Side-chain choices for an antibody Fv against an HNH nuclease domain-containing protein

The target, an HNH nuclease domain-containing protein or one domain of it: MEIWRVVTSNNNYLVSNLGKIRHKKKKKALVPVYDKDGYQTVKLYRNGKYKTVKVHRIVAFEFCKGYDETKEVDHINRIRNDNRAVNLQWLTHAQNNARKAEHGK

The starting Fv: VH: EVQLEESGGGLVTPGGSLRLSCAASGYTSDDALTSWVRQTPEKRLEWVAFIIGEGGYTSYPDTVKGRFTISRDDAKNTLYLQMSSLQSEDTAMYYCTREDADNPGYWGRGTTLTVSS VL: QAVVTQESALTTSPGETVTLTCRSSTGAVTDDNAANWVQEKPDHLFTGLIGATSDRVAGVPVRFSGSLIGGKAALTITGAQTEDEAIYFCALWYNDQDVFGGGTKLTVL

Folding the sequences together gives this model.
């Protein structure tokens, strides 16, 4: 079931556990843009300015336990545009490096 | 199409309490923004509460914060406004409204609250 | 707190184009203010017309359109009809606060 929460960093927006983001007052979900590393980004608007943010960080902040400002968000299945909350976790830099070493040679 | 019908209005003395209900027909999504808006006897519209999702995020203006509580029960497709410590300036016609990704503004028919000694 | 200002009254004729405006005391109105337009007819009948600045509510005639013009939200009625005589309210969104204007009485003669 899709669940929606208000985005804490910009309360004009909602985020779903399936990785969709929309403005509270607008019809359509934002269409994400990929950064150079294959992560989905959106631009959030507040007070006349846009700020580019990573979708997976917003989803993980609102739906995943273990947030710390020094942690990174990991895609459990290693698919960078799969931003469902069940596929995301907060890891320390060391934990993230260990997962990278485990996968890639 | 969504239809909204408010109920529970009436005459209350100052300091009293009352709960308004708003029954919705049709689909209600978890991302719907549902609100109570009142029209005063002076014909001004004032927003008094909104909620997003069942048990979700709520907001109130300072004029009612701490006295009014908005809630929704999506299984019953119903929006509530619990009002306490009612004052004469709370006298108004109260409307429920609903916005979602597909429909940006349904309004109910309203229910009247009169706060008078 | 922000103040939202509308014309108190406007008069038009059937077939004419009329534009109602909605100004914010905090500065230029943007899409982030998600302007809503609501029509009130006799016996407290409220009908939502436009949300999110320009999104027409299902069933609302296409002659009603919403936009941003000159730093204000605008409701344009292209080819006004006698049944469009009503009071029109706008509301602007300010970070979890909806603020309504005082309404514009539109007369169609």
């Amino acid at each position: 079931m899709e669940i929606w929460r208000v985005v804490t960093s910009n309360n004009n927006y909602l985020v779903s556990n399936l990785g969709k983001i929309r403005h509270k007052k607008k019809k359509k979900a934002l269409v994400p843009v990929y950064d150079k590393d294959g992560y989905q980004t959106v631009k959030l608007y507040r007070n006349g300015k846009y700020k580019t943010v990573k979708v997976h960080r917003i989803v993980a902040f609102e739906f995943c336990k273990g947030y710390d400002e020094t942690k990174e968000v990991d895609h459990i299945n290693r698919i960078r545009n799969d931003n469902r909350a069940v596929n995301l976790q907060w890891l320390t830099h060391a934990q993230n490096n260990a997962r990278k070493a485990e996968h890639g040679k | 199409e969504v239809q909204l019908e408010e109920s529970g209005g009436g005459l209350v003395t100052p300091g009293g309490s009352l709960r308004l209900s708003c029954a919705a027909s049709g689909y209600t999504s978890d991302d719907a923004l549902t609100s109570w808006v009142r029209q005063t006897p002076e014909k001004r519209l004032e927003w008094v509460a909104f909620i997003i999702g069942e048990g979700g995020y709520t907001s109130y203006p300072d004029t009612v914060k701490g006295r009014f509580t908005i809630s929704r029960d999506d299984a019953k497709n119903t929006l509530y406004l619990q009002m306490s410590s009612l004052q004469s300036e709370d006298t108004a016609m109260y409307y429920c409204t609903r916005e979602d990704a597909d429909n940006p503004g349904y309004w109910g028919r309203g229910t009247t609250l009169t706060v008078s000694s | 707190q922000a103040v939202v200002t509308q014309e108190s009254a406007l008069t038009t004729s059937p077939g004419e184009t009329v534009t109602l405006t909605c100004r914010s005391s905090t500065g230029a109105v943007t899409d982030d203010n998600a302007a809503n337009w609501v029509q009130e007819k006799p016996d407290h009948l409220f009908t939502g017309l436009i949300g999110a600045t320009s999104d027409r509510v299902a069933g609302v005639p296409v002659r009603f359109s919403g936009s941003l013009i000159g730093g204000k939200a605008a409701l344009t009625i292209t080819g006004a009809q006698t049944e469009d005589e009503a009071i029109y309210f706008c509301a602007l969104w300010y970070n979890d606060q909806d603020v309504f204007g005082g309404g514009t009485k539109l007369t169609v003669l």

The site combines strand residues such as Trp4, Val6, Leu14 and Arg22 with loops carrying Asn11, Asn12 and a positively charged run from Lys24 to Lys27. Binder residues are prefixed H: (heavy) or L: (light), and target residues have no prefix. Numbering is sequential along each chain. All structures and binding outcomes here are computer predictions, not measurements. Each step is compared with the working design, the best one so far.

Problem 1. L:Asp96 in CDR-L3 hydrogen-bonds to Asn11 and forms a salt bridge with Lys24. What does L:Asp96Glu do?

Solution. The swap is predicted to destabilize the complex and is dropped. No reliable pose emerges. The charge is conserved, so the extra methylene probably misplaces the carboxylate between its partners.

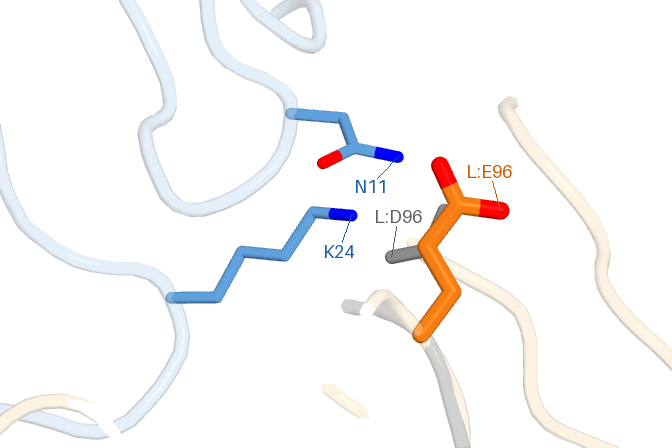
L:Asp96Glu overlaid on the earlier pose near Asn11 and Lys24, with the old side chain gray, the new one orange and target residues blue. The close-ups each come from a single predicted structure, whose polar contacts are dashed; the text follows the consensus of the predictions, so the two can differ.

Problem 2. L:Arg56 in CDR-L2 has no steady target contact, while L:Asp98 in CDR-L3 pairs with Lys25. What follows from L:Arg56Tyr plus L:Asp98Phe?

Solution. Together they are predicted to destabilize the complex, and neither is kept. The binding geometry becomes uncertain. Losing the salt bridge is a plausible cause, but the swaps are not tested separately.

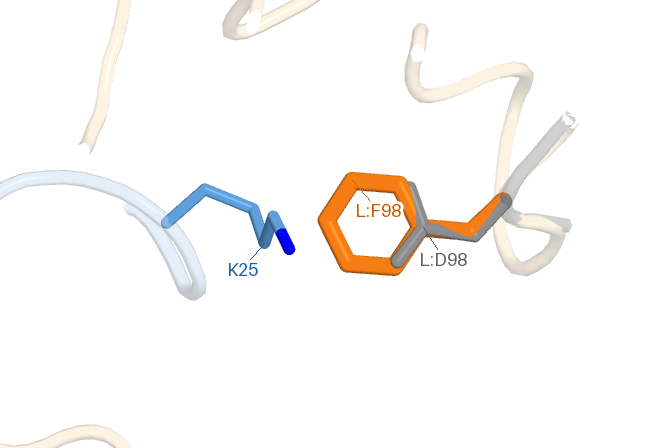
L:Asp98Phe overlaid on the earlier pose beside Lys25.

Problem 3. H:Ile52 in CDR-H2 rests against Leu14 and Lys24. How does H:Ile52Ala fare?

Solution. It is predicted to destabilize the complex and is discarded. The Fv cannot be placed with confidence. A methyl group likely covers too little of the leucine and the lysine's hydrocarbon stem.

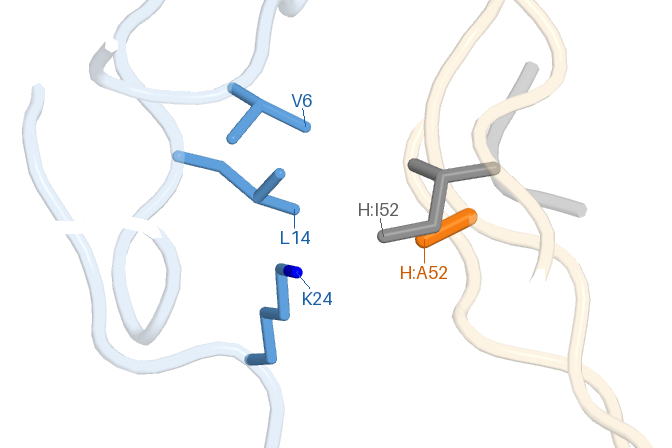
H:Ile52Ala with Val6, Leu14 and Lys24.

Problem 4. L:Trp93 in CDR-L3 lies against Lys24 and Lys25. What is the effect of L:Trp93Gln?

Solution. A less stable complex is predicted, so tryptophan stays. The variant has no dependable pose. Glutamine presumably cannot replace the broad aromatic face that suits lysine side chains.

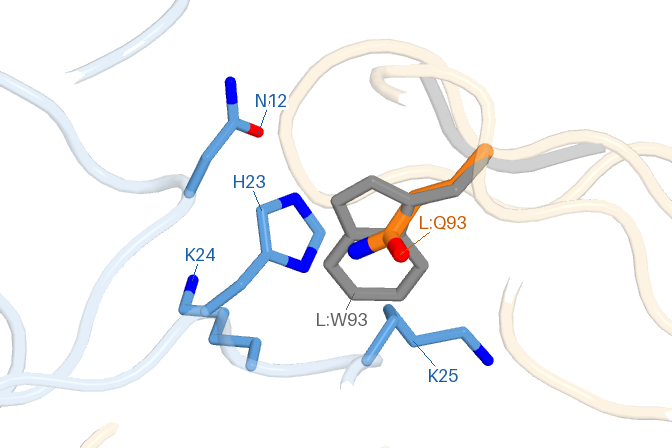
L:Trp93Gln overlaid on the earlier pose near Asn12, His23, Lys24 and Lys25.

Problem 5. H:Tyr57 in CDR-H2 contacts Val6. What happens with H:Tyr57Ser?

Solution. This swap is predicted to stabilize the complex and enters the working design. Serine only grazes Val6 and Lys24, so new contacts do not explain the gain. The ring may have crowded this spot.

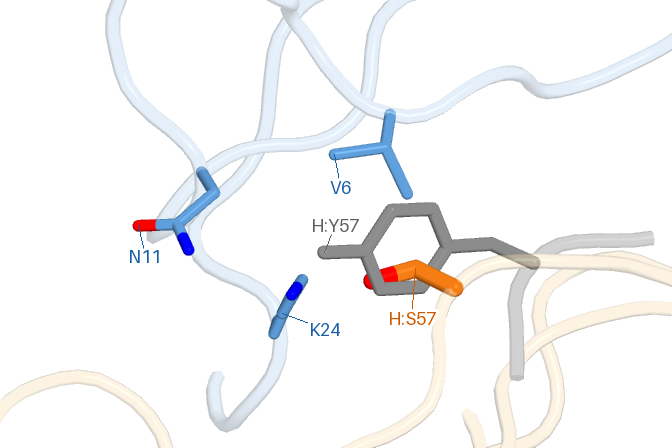
H:Tyr57Ser with Val6, Asn11 and Lys24.

Problem 6. H:Asp31 in CDR-H1 touches Trp4 and Arg22, holding the arginine by a salt bridge and a backbone hydrogen bond. What does H:Asp31Tyr do?

Solution. The change is predicted to destabilize the complex and is set aside. No convincing pose is found. Tyrosine removes the charge facing Arg22 and may also be too bulky.

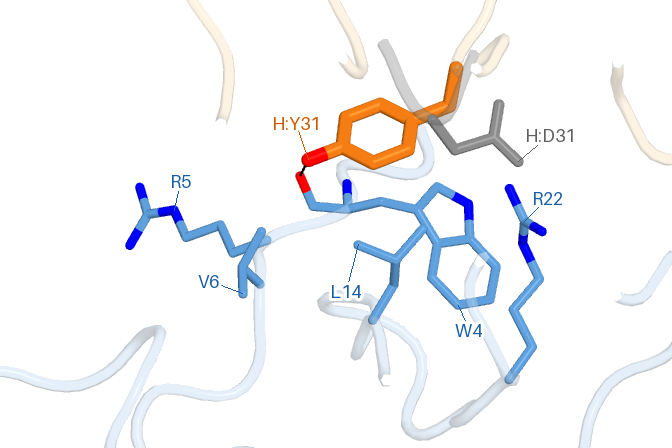
H:Asp31Tyr with Trp4, Arg5, Val6, Leu14 and Arg22.

Problem 7. L:Asp96 still links Asn11 and Lys24. How does L:Asp96Ala compare?

Solution. Alanine is predicted to destabilize the complex greatly and is rejected. The pose is unresolved. Alanine can make neither polar interaction, which may explain a heavier penalty than glutamate's.

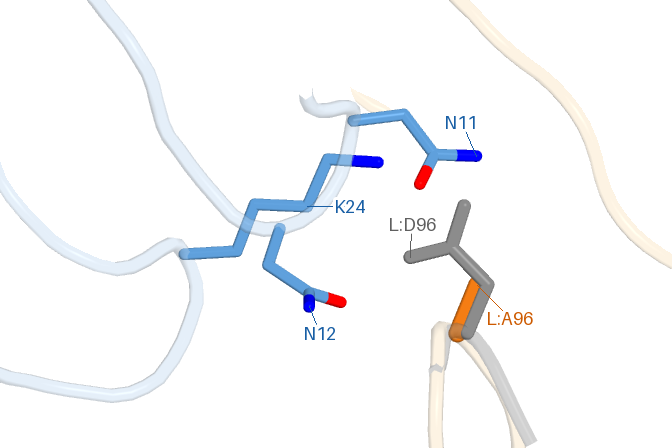
L:Asp96Ala overlaid on the earlier pose near Asn11, Asn12 and Lys24.

Problem 8. H:Asp30 in CDR-H1 hydrogen-bonds to the Trp4 backbone, and H:Ala101 in CDR-H3 sits against Lys27. What about H:Asp30Ser with H:Ala101Ser?

Solution. The pair is predicted to stabilize the complex, and both carry forward. H:Ser30 keeps the hydrogen bond, which evidently needs no charge, while H:Ser101 brushes Arg22 and Lys27. L:Asp32 loses Tyr45, and L:Asn95 loses its bonds to Asn12 and Asn47. These contacts do not account for the gain, and neither swap can be credited alone.

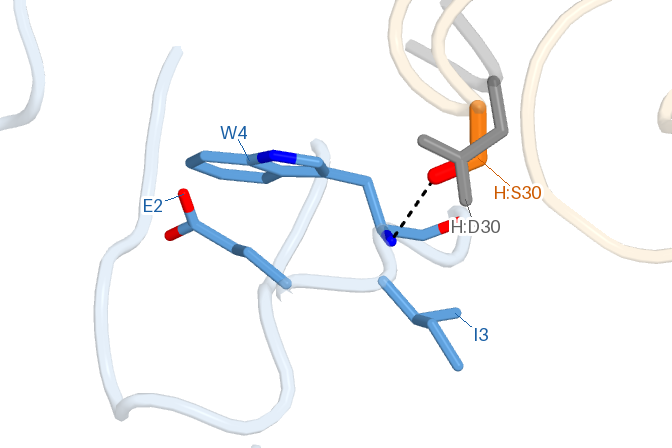
H:Asp30Ser with Glu2, Ile3 and Trp4.

Problem 9. L:Ala34 in CDR-L1 nestles against Lys25. What does L:Ala34Ser do?

Solution. It is predicted to destabilize the complex sharply and is not kept. The pose shifts, leaving serine in faint contact with Lys27. A hydroxyl may be unwelcome against the nonpolar stem of Lys25.

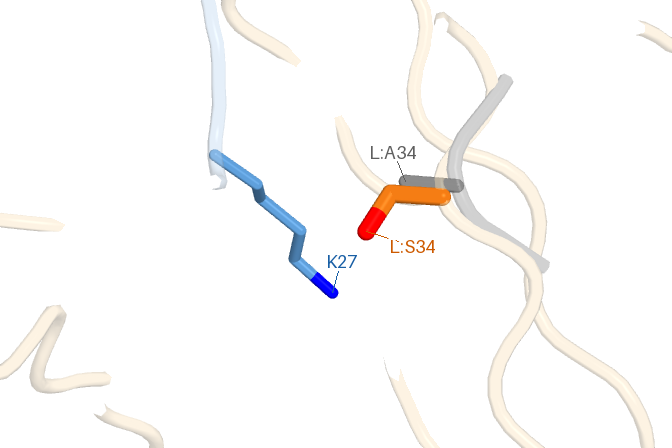
L:Ala34Ser near Lys27, with the old binder overlaid on the new pose.

Problem 10. From the same alanine against Lys25, what does L:Ala34Leu do?

Solution. Leucine is predicted to destabilize the complex, though less than serine, and alanine remains. It reaches both Lys25 and Lys26, but L:Asp32 loses its salt bridge to Lys26. The position seems to need something both small and nonpolar.

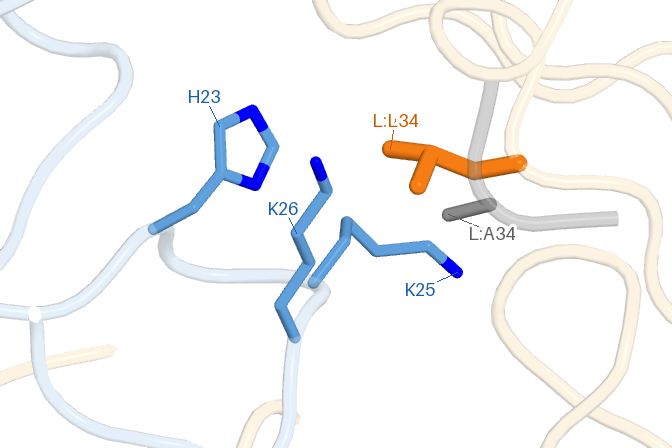
L:Ala34Leu with His23, Lys25 and Lys26.

Problem 11. L:Asp32 in CDR-L1 pairs with Lys26, and L:Asn95 in CDR-L3 skims Asn12 and Asn47. What follows from L:Asp32Glu plus L:Asn95Leu?

Solution. Predicted stability is essentially unchanged, and the working design stands. Glutamate keeps the salt bridge and reaches Tyr45, leucine just touches Asn12, and H:Pro104 meets Lys27. Both positions may be tolerant, or their effects may cancel.

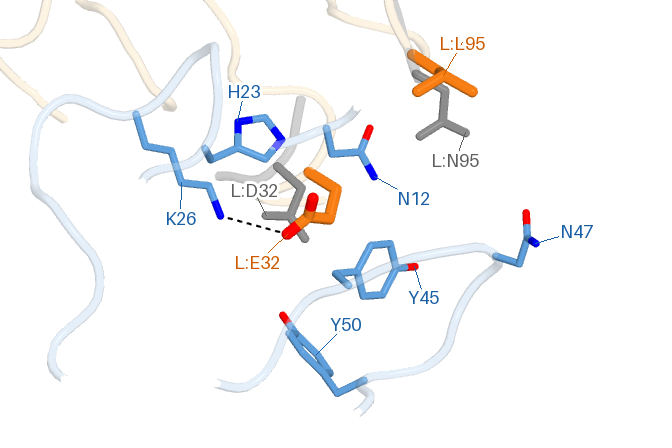
L:Asp32Glu and L:Asn95Leu with Asn12, His23, Lys26, Tyr45, Asn47 and Tyr50.

Problem 12. H:Gly55 in CDR-H2 makes no lasting target contact. How does H:Gly55Glu fare?

Solution. Glutamate is predicted to stabilize the complex and is adopted. It lies along Arg5 and Val6 and hydrogen-bonds to the Val6 backbone, probably securing the loop to this strand. H:Glu54 gives up its packing against Arg5, while L:Asp32 gains contact with Tyr45, L:Ala52 with Lys26 and L:Asn95 with Asn12.

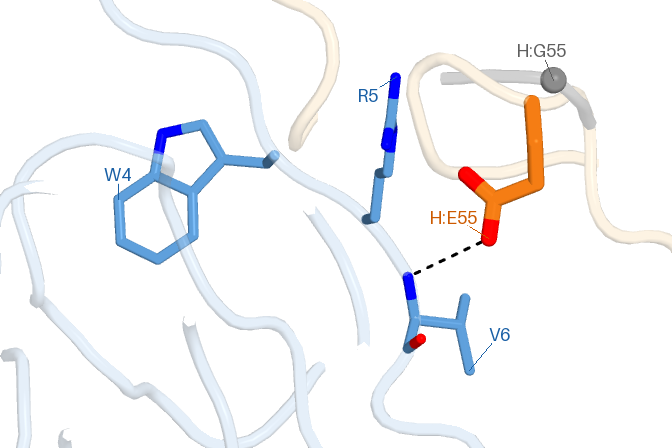
H:Gly55Glu with Trp4, Arg5 and Val6.

Problem 13. H:Gly105 in CDR-H3 has no steady partner on the target. What is the effect of H:Gly105Asp?

Solution. The swap is predicted to stabilize the complex and joins the working design. Aspartate makes no steady contact either, but H:Asp100 and H:Asn103 gain backbone hydrogen bonds to Lys27, while L:Asp55 loses touch with that lysine. The benefit is likely indirect, through loop shape or added negative charge near a basic surface.

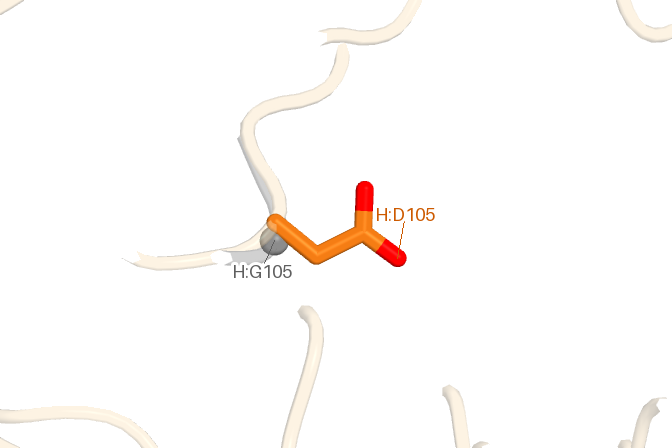
H:Gly105Asp, with no target residue close enough to draw.

Problem 14. L:Asp96 retains its bonds to Asn11 and Lys24. What happens with L:Asp96Pro?

Solution. Proline is predicted to destabilize the complex severely and is dropped. It holds no steady contact. L:Asn95 trades its Asn12 hydrogen bond for one to Asn11 and leaves Arg46, L:Asp32 bonds to Tyr50, and H:Asp31 stops packing against Arg22. Taken with glutamate and alanine, this suggests that both aspartate's charge and its length matter.

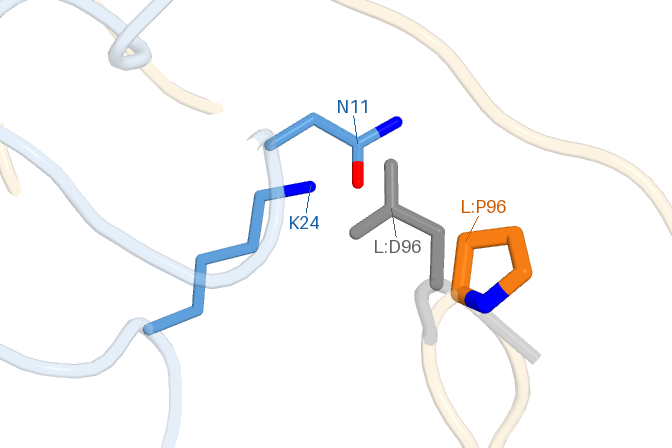
L:Asp96Pro with Asn11 and Lys24.

Problem 15. H:Glu55 contacts Arg5 and Val6 and bonds to the Val6 backbone, while H:Ser101 rests on Arg22 and Lys27. What do H:Glu55Asp and H:Ser101Leu do together?

Solution. They are predicted to destabilize the complex greatly, and neither is retained. No trustworthy pose results. Aspartate may fall short of the backbone, or leucine may crowd the basic residues; the paired change cannot tell these apart.

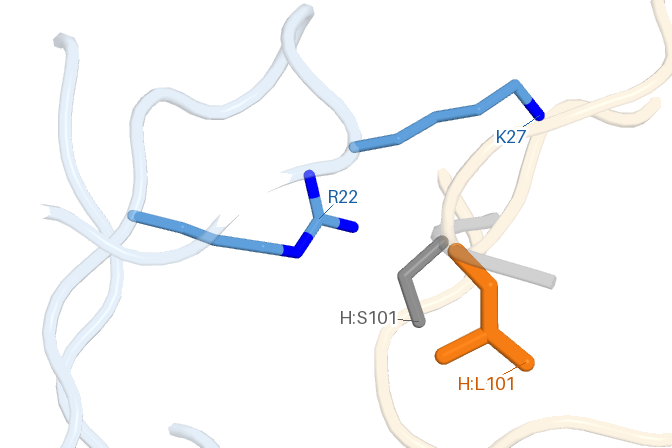
H:Ser101Leu overlaid on the earlier pose near Arg22 and Lys27.

Problem 16. H:Ser57 now sits against Val6. What does H:Ser57Pro do?

Solution. A large destabilization is predicted, so serine stays. Proline still touches Val6, but H:Ser30 and H:Glu54 lose their hydrogen bonds to the Trp4 backbone, and H:Glu54 leaves Ile3. Proline's constrained backbone probably distorts CDR-H2.

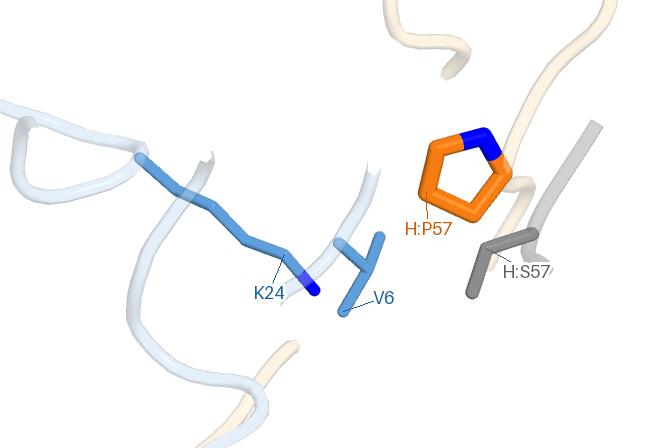
H:Ser57Pro with Val6 and Lys24.

The best design carries H:Asp30Ser, H:Gly55Glu, H:Tyr57Ser, H:Ala101Ser and H:Gly105Asp, with the light chain unchanged. It is predicted to form a far more stable complex than the start, with a confidently modelled interface.

Its sequence: VH: EVQLEESGGGLVTPGGSLRLSCAASGYTSSDALTSWVRQTPEKRLEWVAFIIGEEGSTSYPDTVKGRFTISRDDAKNTLYLQMSSLQSEDTAMYYCTREDSDNPDYWGRGTTLTVSS VL: QAVVTQESALTTSPGETVTLTCRSSTGAVTDDNAANWVQEKPDHLFTGLIGATSDRVAGVPVRFSGSLIGGKAALTITGAQTEDEAIYFCALWYNDQDVFGGGTKLTVL

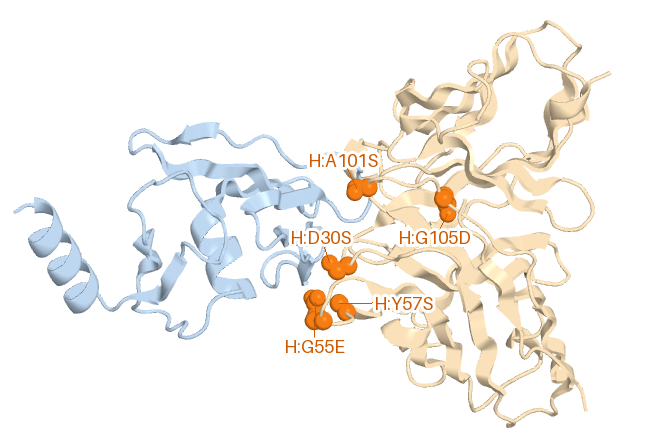
The whole final complex, with the target pale blue, the binder pale orange and side chains that differ from the start as orange spheres.

The predictions favor a binder that meets this basic surface with well-placed carboxylates: H:Asp31 at Arg22, L:Asp96 at Lys24 and Asn11, H:Glu99 and L:Asp98 at Lys25, and L:Asp32 at Lys26. They favor nonpolar support as well, from H:Ile52 on Leu14 and Lys24, the aromatic L:Trp93 across Lys24 and Lys25, and the small L:Ala34 against Lys25.

Along the strand from Trp4 to Val6, the favored pattern is hydrogen bonding to the target backbone from H:Ser30, H:Glu54 and H:Glu55, with a small serine at H:57. In CDR-H3, the preferred design has serine at H:101 and aspartate at H:105, and holds Lys27 through backbone hydrogen bonds. The predictions argue against replacing H:Asp31 or L:Asp96 (the latter even with glutamate), shrinking H:Ile52 or L:Trp93, adding polarity or bulk at L:34, and placing proline at H:57.